The starting design is a 65-residue minibinder that lays two helices against its target, a DUF1273 family protein from Actinomycetes. All structures and binding effects described here are computed predictions, not measurements.

Target sequence: MRIAITGHRDLDETTTARVDAAIRELLRDHGTRDIVGVSCLADGADQIFARAVLELGGRLEVIVPATGYAAALGARARRGFEELKARAAVVLPLRHPRPGPGPYREAGLAMLARVDRLIAVWDGAPARGRGGTAEVVEYARRQKMDVQVIWPAGATRTGAPAT

Starting design: MDPIERELERILEILGRILARILKELERRGNKDPELDAIIKAVVKLYIAVAIIQKAHRREQRRRQ

Predicted complex (target, then binder):
């Protein structure tokens, strides 16, 4: 079974723990035999998923959207990126010269081409532009792919404006 | 496992190993080599194309069973 991840990057600590538990439950319910996780290893949902896949005995495949992608992450997320990428069975660099919405969209499409299922850590909000979680989910649904949405009760994005 | 599915998985493994070798060589050359960059792009395209074929083949297998 090949599973991709998309999701919000700016999760608070409580939301992170709840998302981690939900991802692991979902992966166990599927059966852990022959799981291949596909991720770009963005901060938040991506790295939570990648750790869960490896710890449950699955394989990790990484798509790197552009040169300088890791450098564009915050320091903690960059450290996690390098650690997890070193444990990947496959690293697929798209070789775009700079990060940005175009490379991120291409990486999302390449990821969806490799998988049967998408896990989305997503608050359900519509797309606010190109390359976000909502766009990846919309594309997966147009492809009639199974999409599993995770947003634990009381979840909040770090840095999101309160209303 | 279906014999065609097994061969497609083997191709993906081979392409993955080739890619890892070329990436290591690019790093050794200071990460700036237009010829290796072009080769990496080509191998990545092949990998994705084979992955698409594998997904289509799995769908066909399910339809027949």
């Amino acid at each position: 079974m090949r599973i991709a991840i998309t999701g919000h990057r700016d999760l608070d600590e409580t939301t992170t723990a709840r998302v981690d538990a939900a991802i692991r439950e979902l992966l166990r319910d599927h059966g852990t035999r022959d799981i291949v996780g596909v991720s770009c290893l963005a901060d938040g949902a991506d790295q939570i998923f990648a750790r869960a896949v490896l710890e449950l005995g699955g394989r990790l495949e990484v798509i790197v959207p552009a040169t300088g992608y890791a450098a564009a992450l915050g320091a903690r997320a960059r450290r996690g990126f390098e650690e997890l990428k070193a444990r990947a069975a496959v690293v697929l660099p798209l070789r775009h010269p700079r990060p940005g919405p175009g490379p991120y969209r291409e990486a999302g499409l390449a990821m969806l081409a490799r998988v049967d299922r998408l896990i989305a850590v997503w608050d359900g909000a519509p797309a606010r532009g190109r390359g976000g979680t909502a766009e990846v989910v919309e594309y997966a649904r147009r492809q009639k792919m199974d999409v599993q949405v995770i947003w634990p009760a009381g979840a909040t994005r770090t840095g999101a404006p309160a209303t | 496992m279906d014999p065609i599915e097994r061969e497609l998985e083997r191709i993906l493994e081979i392409l993955g190993r080739i890619l890892a070798r070329i990436l290591k060589e690019l790093e050794r050359r200071g990460n700036k080599d237009p010829e290796l960059d072009a080769i990496i792009k080509a191998v990545v395209k092949l990998y994705i194309a084979v992955a698409i074929i594998q997904k289509a083949h799995r769908r066909e297998q399910r339809r027949r069973q």

The binder's second helix supplies most of the interface. Its D37, I40 and K41 gather around target R95, while V44 and Y47 cover target L92. Further along, A51 lies against target R114, and R58 pairs with target D116. Each trial makes its swaps in the incumbent, the best design so far.

Are I14->E and I40->Y predicted to be deleterious to binding?

Result: No, they are advantageous, and both enter the incumbent. I40 rested only on target R95, whereas tyrosine also lies against target P93 and hydrogen-bonds to its backbone. Binder L26 and N31 now reach target R95, and E9 pairs with target R114, though some packing elsewhere is lost. Position 14 makes no steady contact, so the tyrosine is the likelier cause.

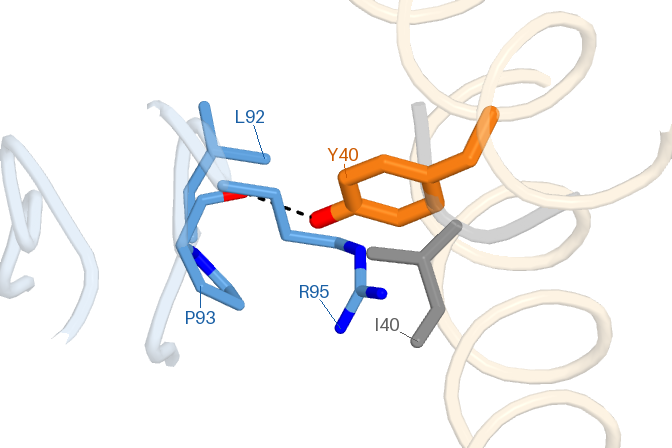
I40->Y beside target L92, P93 and R95, with the old side chain gray, the new one orange and target residues blue. Dashes in these pictures mark polar contacts in a single prediction; the text counts only contacts that most of the models share.

Is the variant with E9->I and L23->V predicted to bind more strongly?

Result: No, it appears to bind far more weakly, and the incumbent stays. It cannot be placed reliably on the target. Isoleucine cannot keep E9's salt bridge to target R114, and valine may fall short of target P93, where L23 rested.

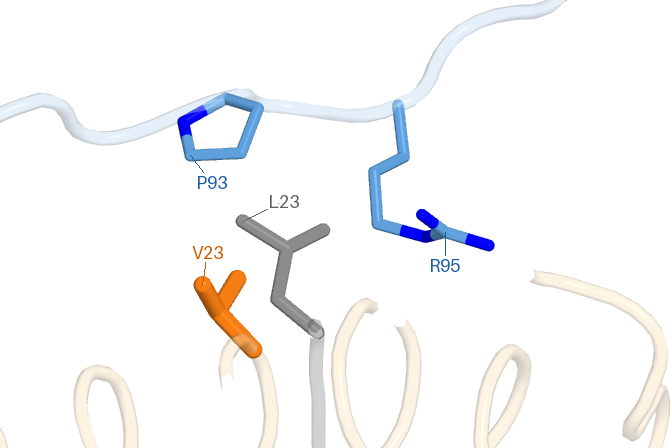
L23->V with target P93 and R95.

Should we expect R10->E with I52->A to keep, gain or lose binding?

Result: It is likely to gain binding, and both swaps are carried forward. Position 10 has no steady target contact, position 52 only grazes target A113 either way, and binder K55 loses a hydrogen bond to the backbone of target V115. These contacts do not explain the gain.

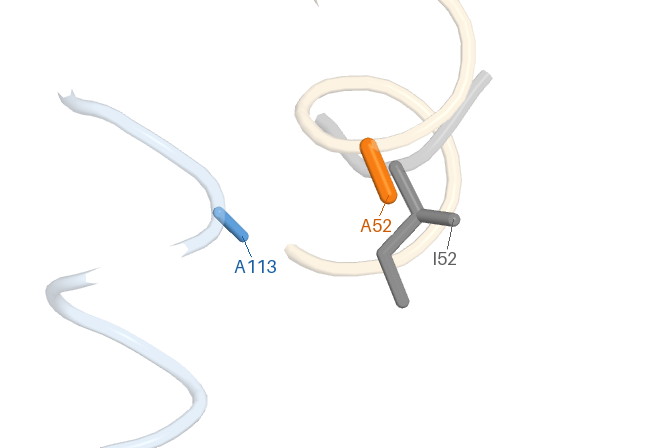
I52->A with target A113.

Can D37->Q with I48->H be regarded as beneficial for modelled engagement of the target?

Result: No, the pair is highly detrimental and is dropped. No dependable binding arrangement emerges. Glutamine lacks the charge that paired D37 with target R95, and histidine puts a polar ring where I48 met target A110. Either could be responsible.

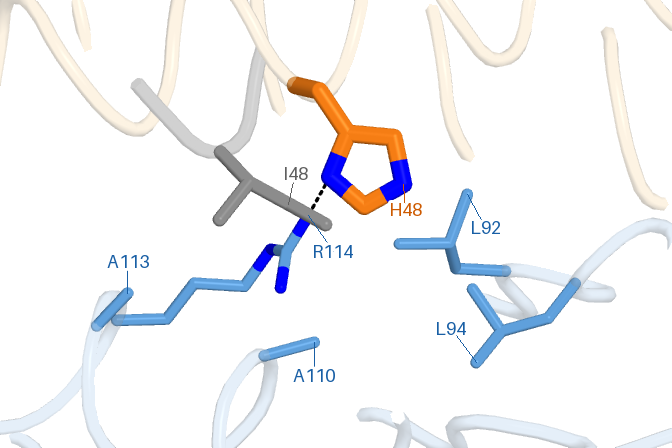
I48->H among target L92, L94, A110, A113 and R114.

How is the computed favourability of binding affected by G16->L and L19->A?

Result: It goes up, and this variant becomes the incumbent. Glycine offered no side chain, but L16 reaches target V90, and binder V44 settles against target L92. Position 19 only brushes that leucine before and after. The added nonpolar packing plausibly helps, as may replacing glycine within a helix.

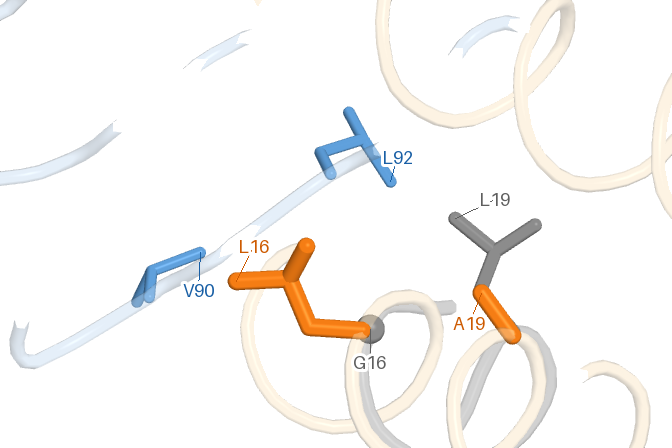
G16->L and L19->A with target V90 and L92.

Are L16->R and A56->E expected to be deleterious to binding?

Result: Yes, they are deleterious, and neither is kept. Arginine still lies against target V90, and position 56 has no steady contact either way. The contacts leave the cause open, though a charged side chain may suit the nonpolar valine less well.

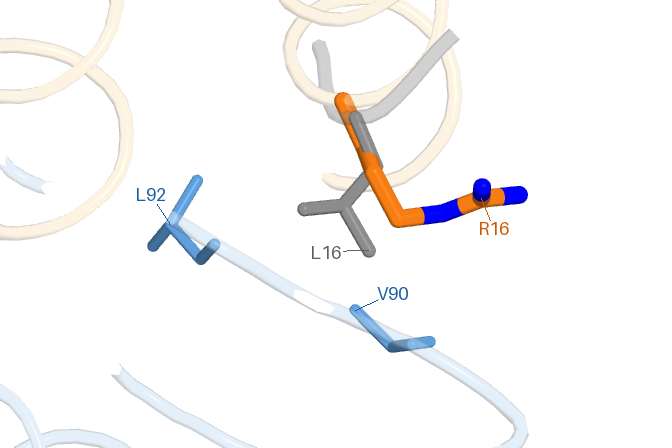
L16->R with target V90 and L92.

Is the variant carrying Y40->W and R58->Q predicted to bind more strongly?

Result: No, it appears much weaker, so the incumbent stands. Tryptophan spreads onto target L92 but gives up the hydrogen bond to target P93, and binder K41 loses hold of target R95. Q58 merely skims target D116, where arginine made a salt bridge. A larger ring apparently cannot offset these losses.

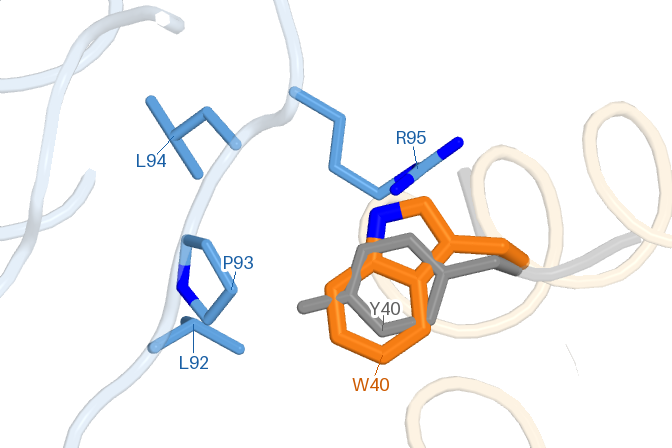
Y40->W beside target L92, P93, L94 and R95.

Would you expect L12->P with K41->E to keep, gain or lose binding?

Result: It is likely to lose a great deal, and is discarded. Its position on the target becomes uncertain. L12 leaned on target R114, and proline may distort the first helix. K41 lay along target R95 and hydrogen-bonded to its backbone, a role glutamate probably cannot fill.

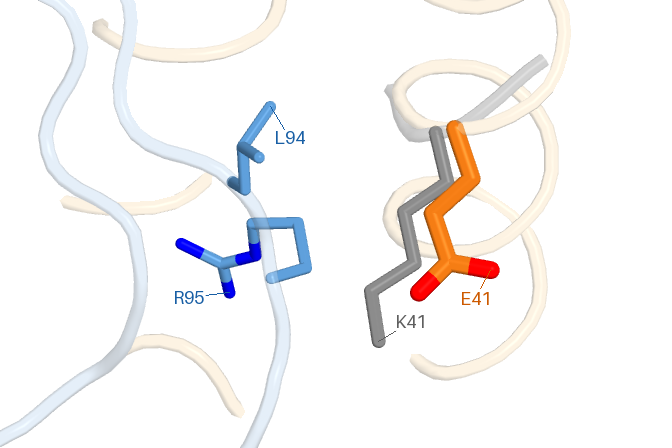
K41->E with target L94 and R95.

Can Y40->I with A52->I be considered beneficial for predicted binding?

Result: No, restoring these starting residues is strongly detrimental, and the incumbent is unchanged. I40 still touches target R95 but loses target P93, while binder L26, N31 and K41 lose contacts with that arginine. Position 52 remains marginal. This suggests that tyrosine helps organise its neighbours.

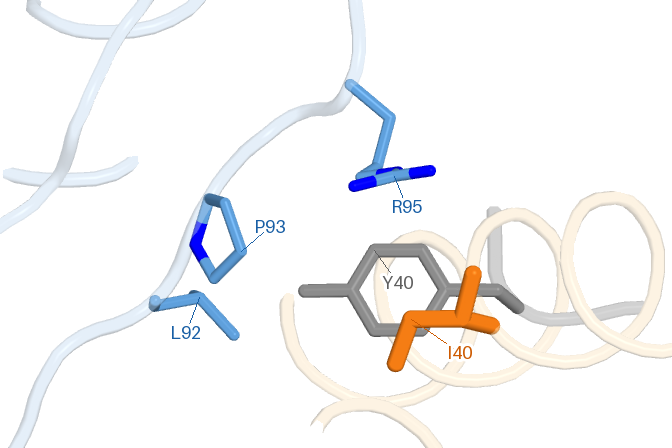
Y40->I with target L92, P93 and R95.

How do E14->I and Y40->N affect the computed favourability of binding?

Result: It goes down sharply, and both are set aside. There is no trustworthy bound structure to inspect. E14 had no steady target contact, so suspicion falls on asparagine, which is polar but lacks the reach and ring that tyrosine used against target P93 and R95.

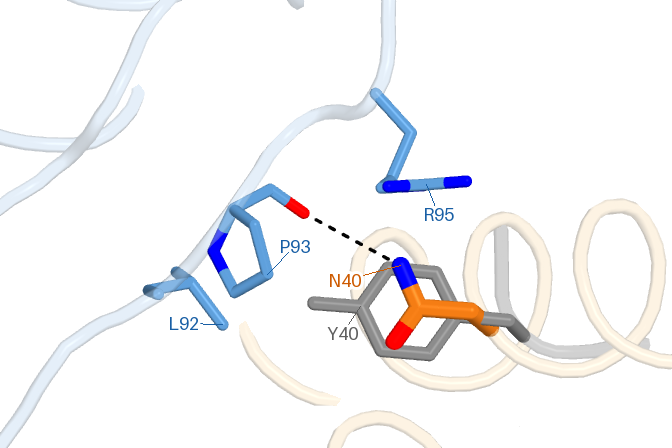
Y40->N with target L92, P93 and R95.

Are V44->L and I48->F deleterious to modelled binding?

Result: Yes, they are deleterious, and the incumbent holds. L44 keeps target L92 and adds target L94, while F48 keeps target A110 and adds target I63. Extra contacts do not guarantee a better fit, and the larger side chains may crowd this patch.

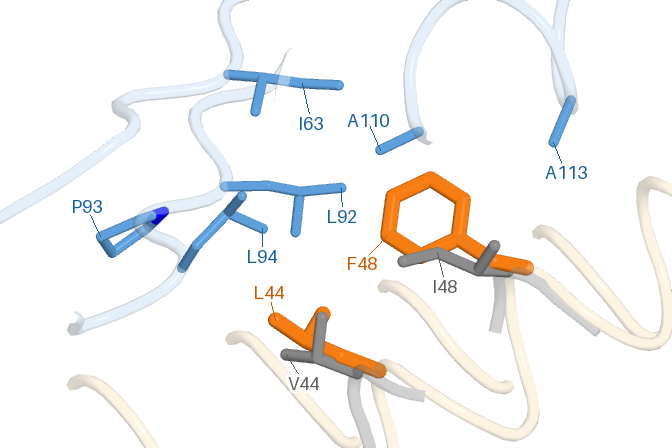
V44->L and I48->F among target I63, L92, P93, L94, A110 and A113.

Is the variant with D37->E and K41->D predicted to bind more strongly?

Result: No, it appears to bind more weakly and is not kept. E37 preserves the salt bridge to target R95, but D41 loses lysine's packing and backbone hydrogen bond there, and binder V44 slips off target L92. Position 41 therefore looks the likelier cause.

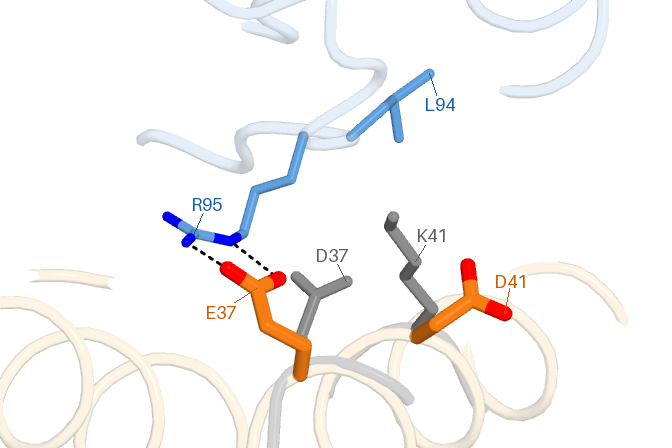
D37->E and K41->D with target L94 and R95.

Is L12->R with K41->D expected to keep, gain or lose binding?

Result: It is likely to lose heavily, leaving the incumbent in place. The variant has no reliable placement. The previous trial also carried K41->D and suffered less, which hints that R12 adds harm, perhaps by bringing positive charge beside target R114, where leucine packed.

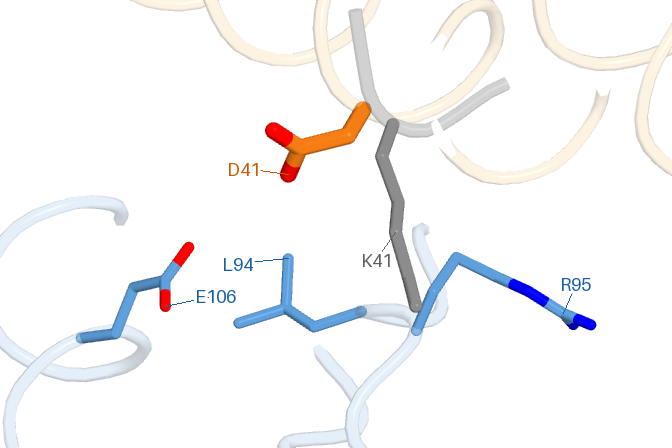
K41->D with target L94, R95 and E106.

Can L23->N with D37->E be regarded as beneficial for predicted engagement?

Result: No, the pair is about neutral and is not adopted. Position 23 trades packing against target P93 for a hydrogen bond to target R95. E37 keeps the salt bridge to that arginine and also rests against it, while binder V44 loses target L92. The gains and losses may cancel.

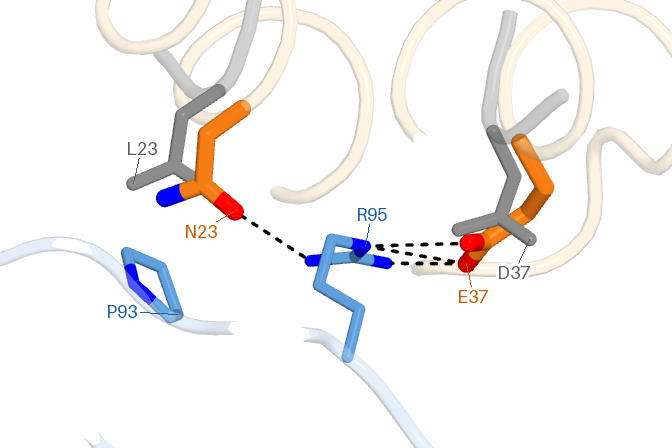
L23->N and D37->E with target P93 and R95.

How is the modelled favourability of binding affected by E9->D and Y40->F?

Result: It goes down steeply, and neither swap survives. Aspartate keeps the charge but is shorter, and the salt bridge to target R114 disappears. Phenylalanine still covers target P93 and R95 but, lacking a hydroxyl, loses the backbone hydrogen bond. Both swaps look conservative, yet each removes a polar link.

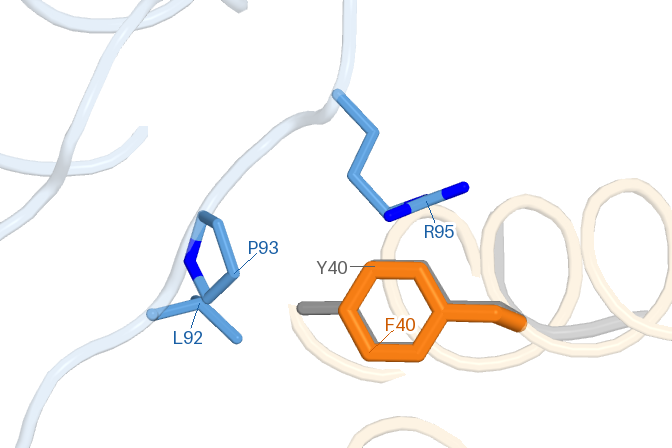
Y40->F with target L92, P93 and R95.

Are E9->M and L16->M predicted to be deleterious to binding?

Result: Yes, severely so, and the incumbent remains. M9 forms no salt bridge with target R114, and binder L12 and Q54 also lose that arginine. Position 16 shifts from target V90 to target L92. The loosened hold on the arginine is a plausible cause, though the shift may contribute.

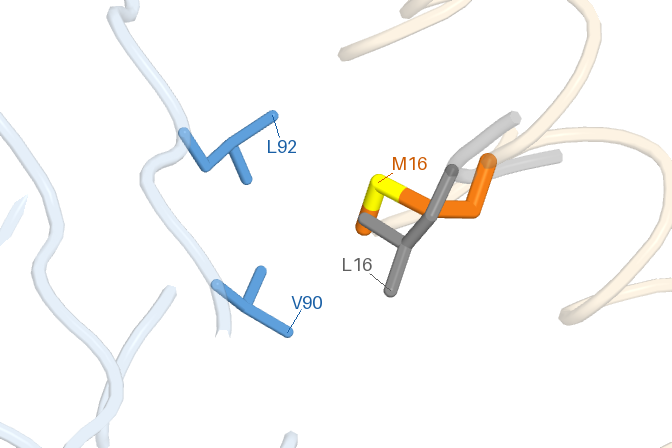
L16->M with target V90 and L92.

The best design overall comes from the fifth trial and is predicted to bind far better than the start. It carries R10->E, I14->E, G16->L, L19->A, I40->Y and I52->A.

Final design: MDPIERELEEILEELLRIAARILKELERRGNKDPELDAIYKAVVKLYIAVAAIQKAHRREQRRRQ

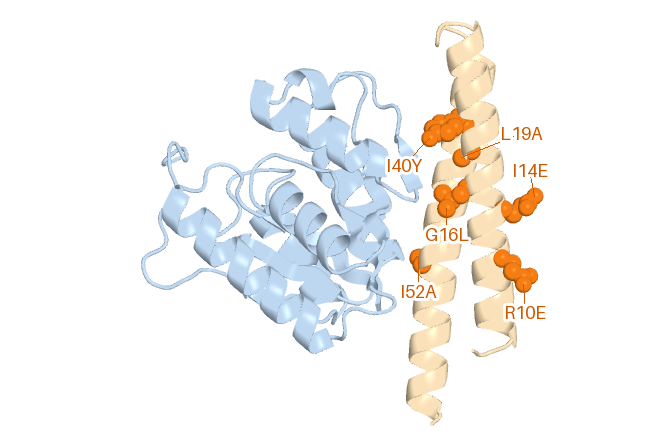
The final complex, with the target pale blue, the binder pale orange and side chains that differ from the start as orange spheres.

The predictions favour a binder that surrounds target R95 and R114 with both packing and polar contacts, although paired swaps make each position's share an inference. Around target R95, they favour tyrosine at binder position 40, which also bonds to the backbone of target P93, along with lysine at 41 and an acidic residue at 37, supported by L26 and N31. Around target R114, they favour glutamate at 9 and leucine at 12, alongside binder Y47, A51 and Q54.

On the nonpolar surface, moderately sized side chains fare best: binder L16 on target V90, V44 on target L92 and I48 on target A110. Near the binder's end, R58 pairs with target D116, while K55 and R59 hydrogen-bond to the target backbone. Position 23 appears to tolerate asparagine.

The predictions disfavour variants that replace binder Y40 or E9, make position 41 acidic, remove the charge at 37 or 58, or put proline at 12, arginine at 12 or 16, histidine at 48, or extra bulk at 44 and 48.